Client: The target is a glutaredoxin from an unclassified Caudoviricetes virus: MIKTFYTVYTTSAFECPYCKIALDLLRVYGVDFIVKDINIDAGAREEFLAAGHTKVPQCYREDVLIGGSDKLKEHLRMTLVGAQNEAEIERKTKF

The starting nanobody, numbered sequentially along its chain, is: QVQLVETGGGLVQPGGSLKLSCAASGSIGVFDYMGWYRQAPGKQRELVATMKRSGTTRSEDSVKGRFTISRDNAKNTVYLQMNSLKPEDTAVYYCNAAQEGGGYTLYWGQGTQVTVSS

Predicted complex (target, then binder):
Amino acid sequence: MIKTFYTVYTTSAFECPYCKIALDLLRVYGVDFIVKDINIDAGAREEFLAAGHTKVPQCYREDVLIGGSDKLKEHLRMTLVGAQNEAEIERKTKF
Amino acid sequence: QVQLVETGGGLVQPGGSLKLSCAASGSIGVFDYMGWYRQAPGKQRELVATMKRSGTTRSEDSVKGRFTISRDNAKNTVYLQMNSLKPEDTAVYYCNAAQEGGGYTLYWGQGTQVTVSS
Repeated sequence: MIKTFYTVYTTSAFECPYCKIALDLLRVYGVDFIVKDINIDAGAREEFLAAGHTKVPQCYREDVLIGGSDKLKEHLRMTLVGAQNEAEIERKTKF
Repeated sequence: QVQLVETGGGLVQPGGSLKLSCAASGSIGVFDYMGWYRQAPGKQRELVATMKRSGTTRSEDSVKGRFTISRDNAKNTVYLQMNSLKPEDTAVYYCNAAQEGGGYTLYWGQGTQVTVSS
């Protein structure tokens, strides 16, 4: 079974409000996610640079780039709320 | 394509001093954040000292009172003055900076080696 998860490239190099917003969004929506801190994790930094990124945060769903915190917010609102509503409707109308 | 270039590293005796410089290559605006980090062999990169656009500074406890971050806006250069150096300060020192703009654009350098040894 493939489980959908999110990845957020962040930095601990300074207080990053946009990074905090991205993580808080993922927590509120209750999705599985991992954090890759490009300041302390050399592998994460290499991935970040190889992808051509220069800004934090960078949010991914599986291997697909979403973008920064504002893009993540829009994505979660449109994708998970809709999926949740659709599943609820399907369950109620199946009977 | 802007890079930060660190200079001023080298070999120094315990108790000695060094001043690191970090200069931007190219034309960039004022940084919202500047910082010095270090990484010793086999260890994670750690914070040394930071400075915000406002001039507010912050230092790691292990270097407080010994290391001072400063900048010269006319030269687009940030400095790390390191005094009372100890063998445990041996590391590669990195300069990082960031600018806000719908996220934080990151700038980093290649690092400069500091070795404190008899």

Where do they meet?

Consultant: The site spans the target's loop residues T11 to C16, I38 to I40 and T54 to P57, plus helical Y18, R45, F48, L49 and D70. The nanobody uses mainly CDR3, helped by CDR1 and framework residues. All structures and binding changes here are computed predictions, with nothing measured experimentally. Each variant is compared with the incumbent, the best design so far.

Client: What about F31L in CDR1 with S54D in CDR2? Neither binder residue steadily touches the target.

Consultant: Predicted affinity is essentially unchanged, so the starting design stays. The new residues make no steady contact either, which probably explains it.

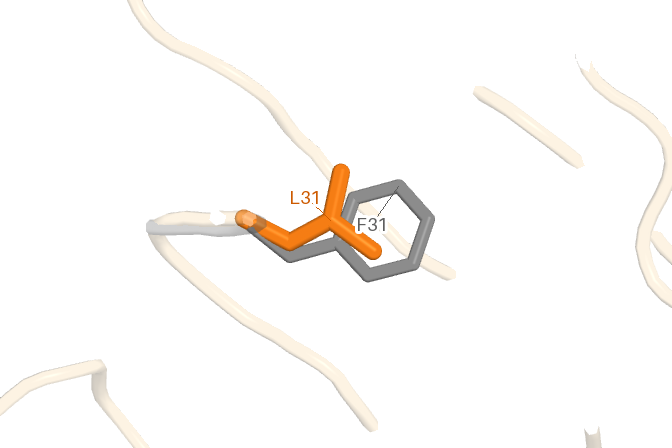
F31L, with no target residue near enough to draw; close-ups show old side chains in gray, new ones in orange and target residues in blue. Throughout, dashed lines are the polar contacts of just the one model drawn; the text goes by what most predictions agree on, which may be fewer bonds.

Client: In CDR3, Y104 packs against the target's F14, C16, P17 and Y18, and forms a backbone hydrogen bond with V56. What does Y104P do?

Consultant: It is predicted to weaken binding sharply, and no reliable pose emerges. Proline lacks an amide hydrogen and restricts the backbone, so it likely disrupts the pairing with V56.

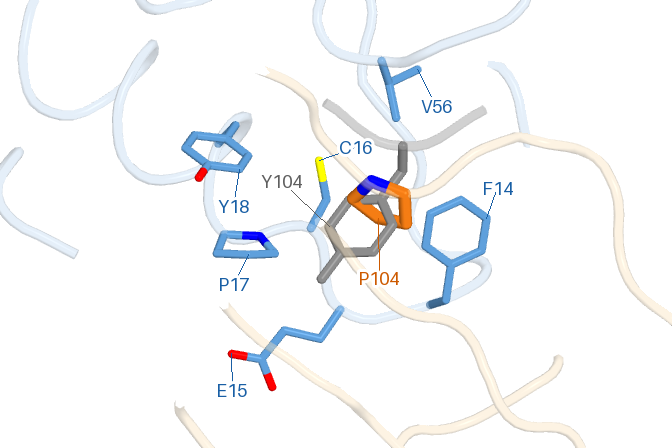
Y104P beside the target's F14 to Y18 and V56.

Client: CDR1's Y33 rests against the target's F14. How about Y33F?

Consultant: Predicted binding holds level, and the swap is not kept. Phenylalanine makes the same contact, suggesting the hydroxyl adds little.

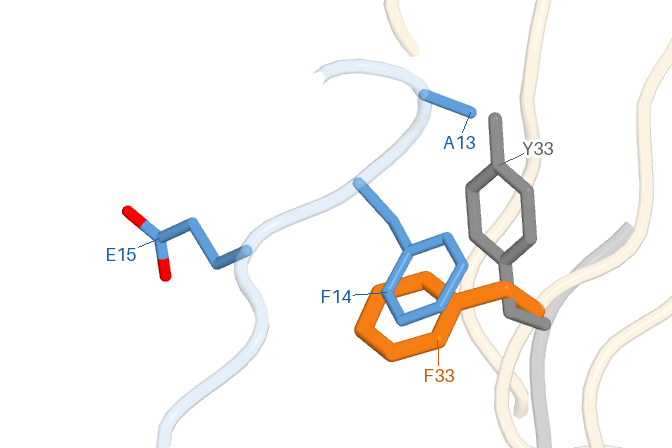
Y33F near the target's A13, F14 and E15.

Client: And Y33H there, together with G101N in CDR3, where glycine's backbone hydrogen-bonds to the target's K55?

Consultant: The pair is predicted to strengthen binding and becomes the incumbent. H33 still meets F14, while N101 keeps the backbone bond and adds a side-chain hydrogen bond to K55. That may help, but this variant cannot separate the swaps.

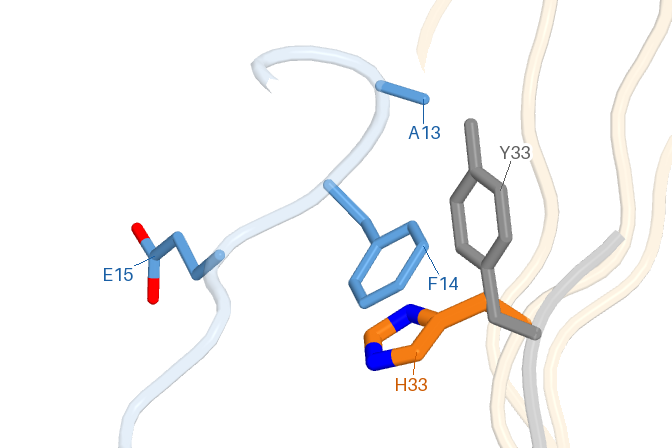
Y33H near the target's A13, F14 and E15.

Client: What of T105E with L106P in CDR3? T105 grazes the target's T54 and K55; L106 packs against F14, I38 and V56 and pairs its backbone with T54.

Consultant: Predicted affinity is far lower, with no dependable placement. Proline plausibly breaks the T54 pairing, though the glutamate could share the blame.

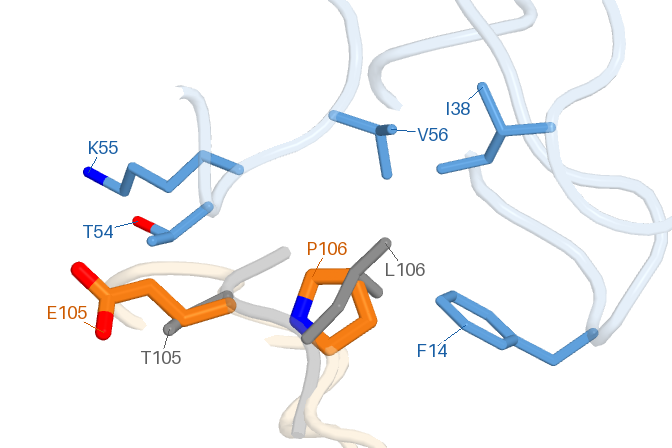
T105E and L106P overlaid on the earlier pose, with the target's F14, I38 and T54 to V56.

Client: CDR3's A98 also lies against the target's F14. What happens with A98D?

Consultant: The swap is predicted to weaken binding severely, leaving the pose uncertain. Burying a carboxylate against a nonpolar ring is probably costly.

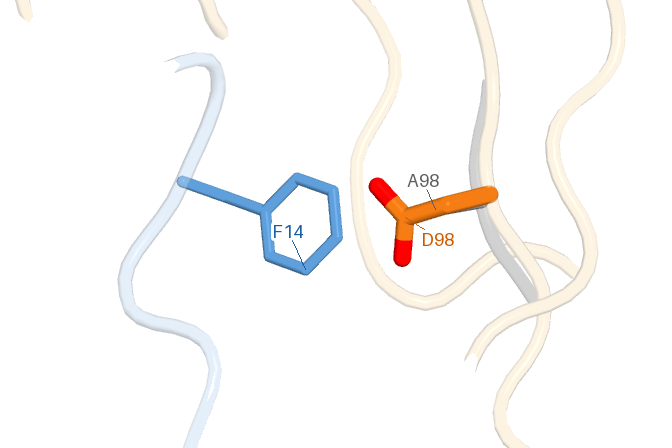
A98D beside the target's F14.

Client: Suppose we take Y104L, replacing the ring that spans the target's F14, C16, P17 and Y18?

Consultant: Predicted affinity is higher, making this the incumbent. L104 packs against C16 and V56 and retains the backbone bond. Elsewhere, the binder's K52 gains a salt bridge to E15, N96 reaches F14, and L106 trades F14 for T11, while E100 loses its hold on Y18. The smaller side chain seems to let the nanobody settle differently.

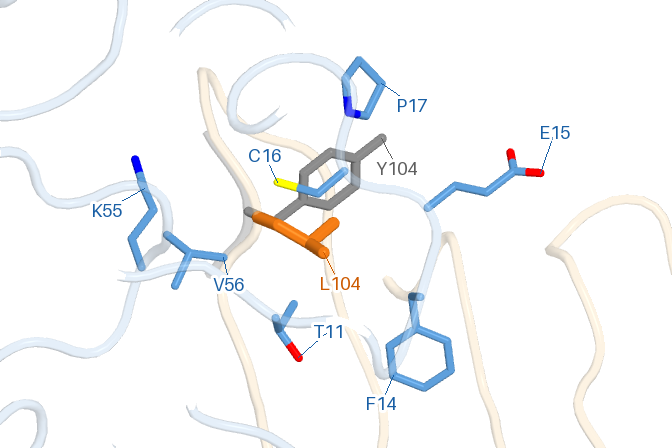
Y104L among the target's T11, F14 to P17, K55 and V56.

Client: Then N96V with L104G, both in CDR3? N96 touches the target's F14, and L104 sits against C16 and V56.

Consultant: Together they are predicted to weaken binding greatly, and the complex has no convincing arrangement. Glycine removes leucine's packing and may loosen the loop, but valine's part is unresolved.

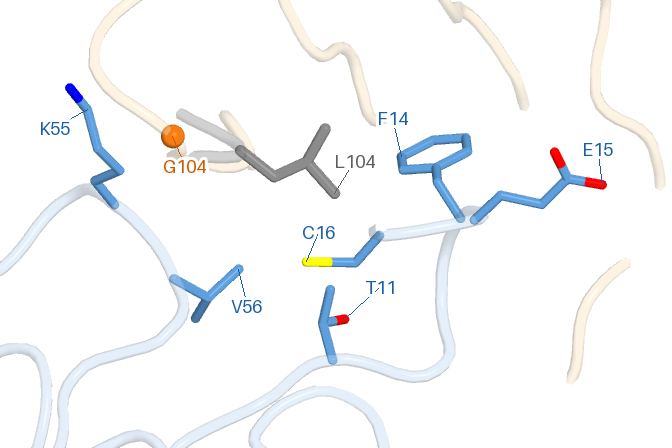
L104G overlaid on the earlier pose, near the target's F14, C16 and V56.

Client: The binder's L106 now nestles among the target's T11, I38 and V56. How does L106F fare?

Consultant: Predicted affinity falls steeply, without a trustworthy pose. A rigid ring may fit poorly in space that suits branched leucine.

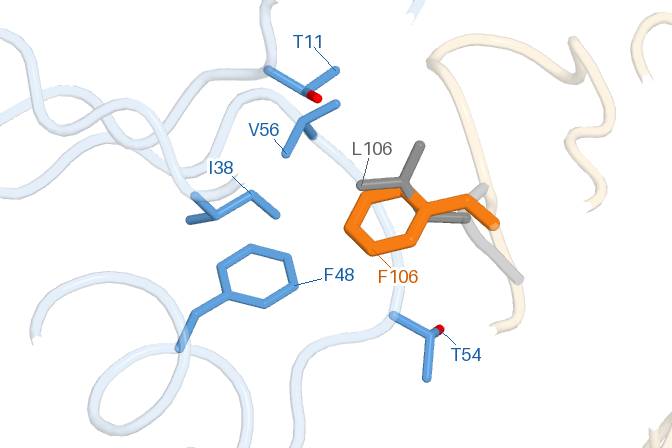
L106F with the target's T11, I38, F48, T54 and V56.

Client: And A98P, at the alanine against the target's F14?

Consultant: Much weaker binding is predicted, and the placement is unclear. Proline may distort CDR3; taken with aspartate, this suggests a snug position with little tolerance.

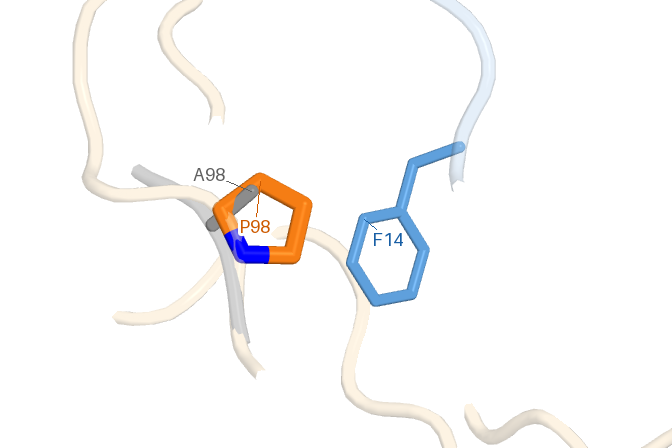
A98P overlaid on the earlier pose, beside the target's F14.

Client: What about A97Y with N101R in CDR3? A97 only brushes the target's F14, and N101's backbone bonds to K55.

Consultant: Predicted affinity is lower. Y97 still hardly reaches F14, and R101 keeps the backbone bond. The contacts don't explain the loss, though arginine near lysine could be repelled.

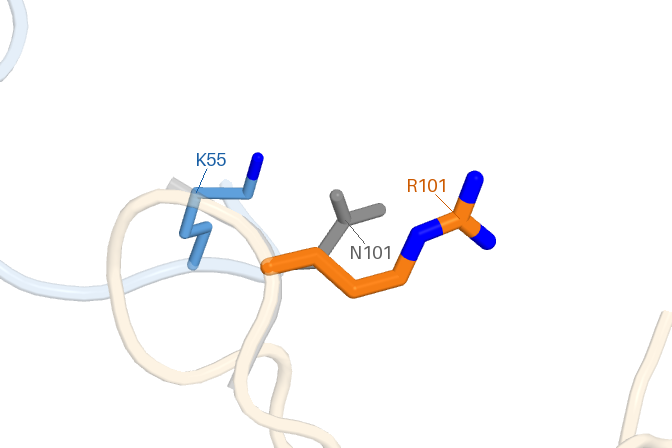
N101R beside the target's K55.

Client: What if N101G restores glycine at that contact with the target's K55?

Consultant: Predicted binding is about the same, so N101 stays. Glycine preserves the backbone bond, implying that asparagine's side chain matters little in this incumbent.

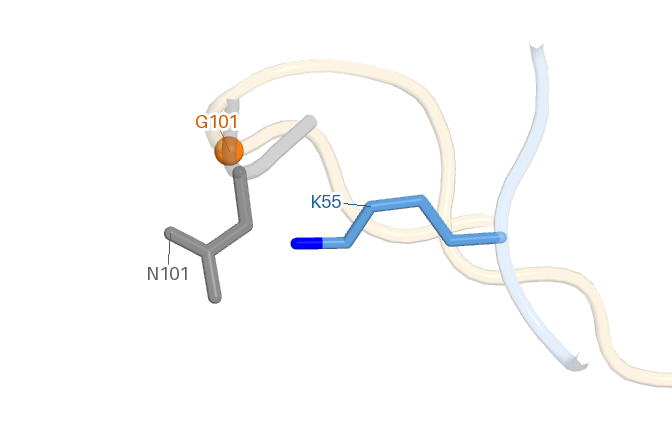
N101G beside the target's K55.

Client: CDR1's G35 is just within reach of the target's F14. What does G35Y do?

Consultant: It is predicted to weaken binding substantially. Tyrosine packs against A13 and F14, but the binder's K52 loses E15, N96 loses F14 and L106 loses T11. The added bulk probably shifts the nanobody out of its fit.

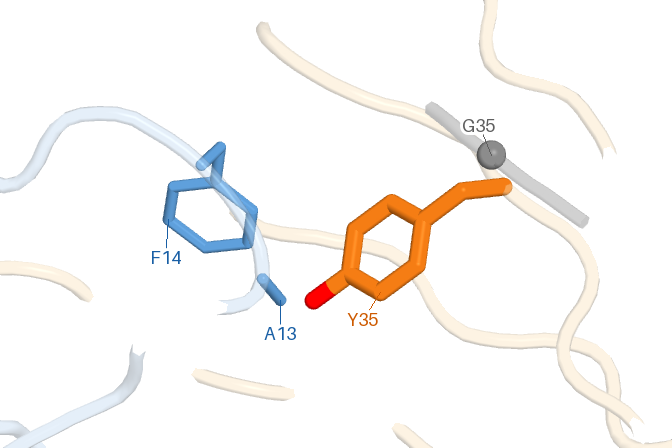
G35Y beside the target's A13 and F14.

Client: In CDR3, G102 skims the target's Y18 and K55. And G102R?

Consultant: That is predicted to strengthen binding, and it becomes the incumbent. Arginine lies against Y18, hydrogen-bonds to it and forms a salt bridge with D70. Its length and positive charge appear well matched to this aromatic and acidic patch.

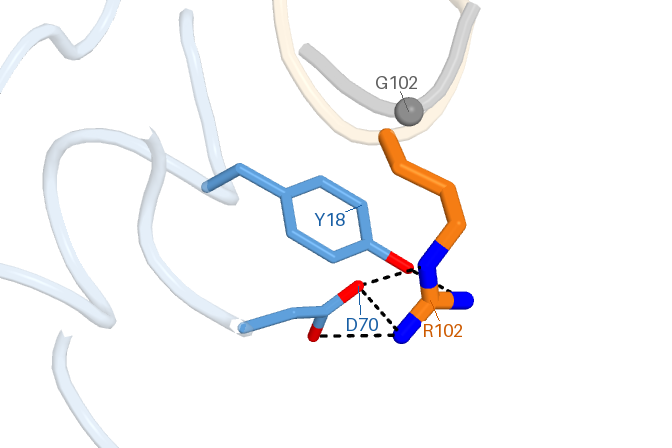
G102R with the target's Y18 and D70.

Client: How about L104F, where leucine touches the target's C16 and pairs its backbone with V56?

Consultant: Predicted affinity is much lower. The ring recovers tyrosine's contacts with F14, P17 and Y18, and the binder's E100 returns to Y18. However, K52 loses its bridge to E15, and T50 and N96 leave F14. An aromatic here seems to enforce the earlier, less favorable seating.

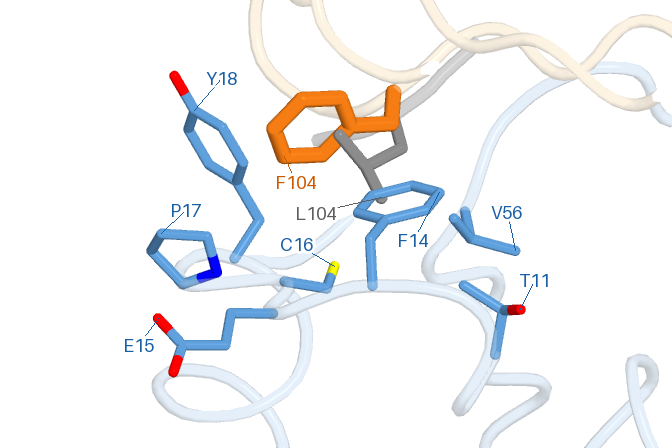
L104F among the target's T11, F14 to Y18 and V56.

Client: What about G35T with N96A? The glycine grazes the target's F14, and the asparagine packs against it.

Consultant: The combination is predicted to weaken binding. Both new residues contact F14, as does the binder's L106, while T50 lets go. Crowding around the ring is possible, but neither swap is isolated.

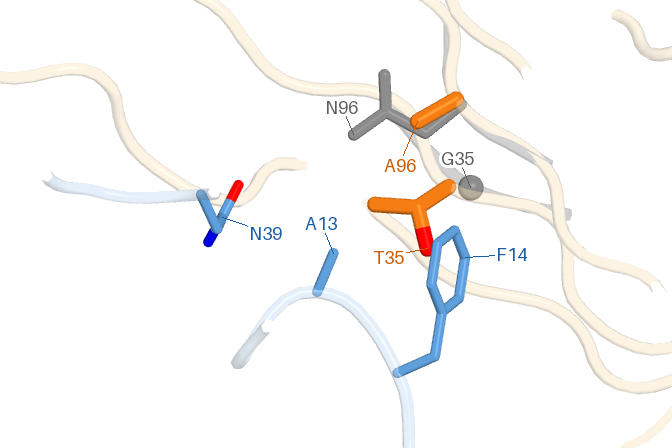
G35T and N96A near the target's A13, F14 and N39.

Client: And L106Y, for the leucine against the target's T11, I38 and V56?

Consultant: Predicted affinity drops a long way. Tyrosine keeps T11, I38 and the T54 backbone bond, adds A13 and F14, and hydrogen-bonds to N39, but loses V56. As with phenylalanine, a ring seems the wrong shape, despite the added contacts.

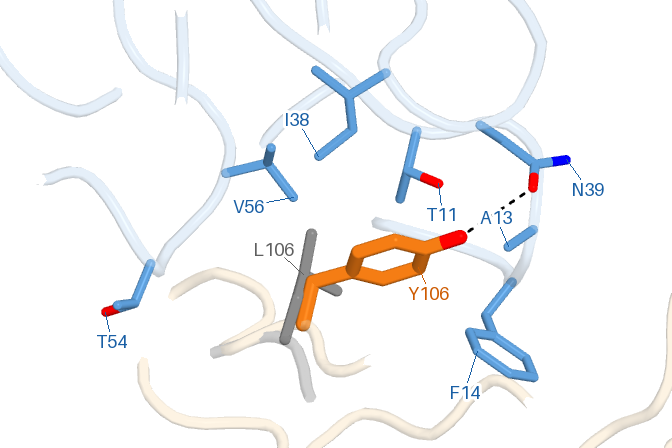
L106Y among the target's T11, A13, F14, I38, N39, T54 and V56.

Client: What does G35F do at the glycine bordering the target's F14?

Consultant: It is predicted to weaken binding heavily, with no credible pose. Like tyrosine, it probably takes up room that F14 needs.

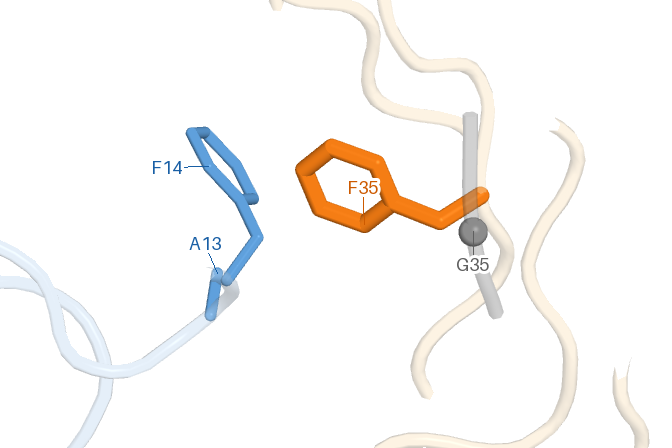
G35F beside the target's A13 and F14.

Client: Which design comes out best overall?

Consultant: The one carrying Y33H, G101N, G102R and Y104L, with predicted affinity far higher than the start and a confidently modelled interface: QVQLVETGGGLVQPGGSLKLSCAASGSIGVFDHMGWYRQAPGKQRELVATMKRSGTTRSEDSVKGRFTISRDNAKNTVYLQMNSLKPEDTAVYYCNAAQENRGLTLYWGQGTQVTVSS

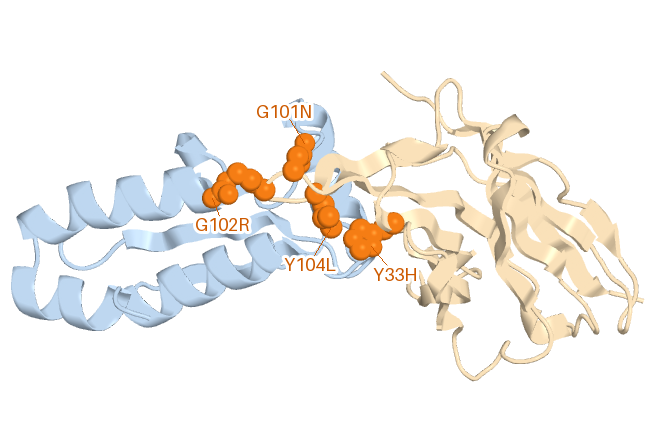
The final complex, with the target pale blue, the binder pale orange and side chains changed from the start as orange spheres.

Client: So what does this target want from a binder?

Consultant: The predictions favor surrounding the target's F14 with the binder's H33, T50, N96 and A98, keeping alanine at 98 and glycine at 35. They favor leucines at 104 and 106, packing against the target's C16 and its T11, I38 and V56 patch respectively, with backbones paired to V56 and T54. Binder position 101 seems to need mainly its backbone bond to K55.

Around that core, they favor the binder's R102 against Y18 and D70, and K52 opposite E15. Framework Y37 holds the target's A13, and W108 covers I38, R45, F48 and L49, though neither is varied here. They disfavor rings at binder positions 35, 104 and 106, aspartate at 98, and proline at these CDR3 contacts, even where a larger side chain would touch more of the target.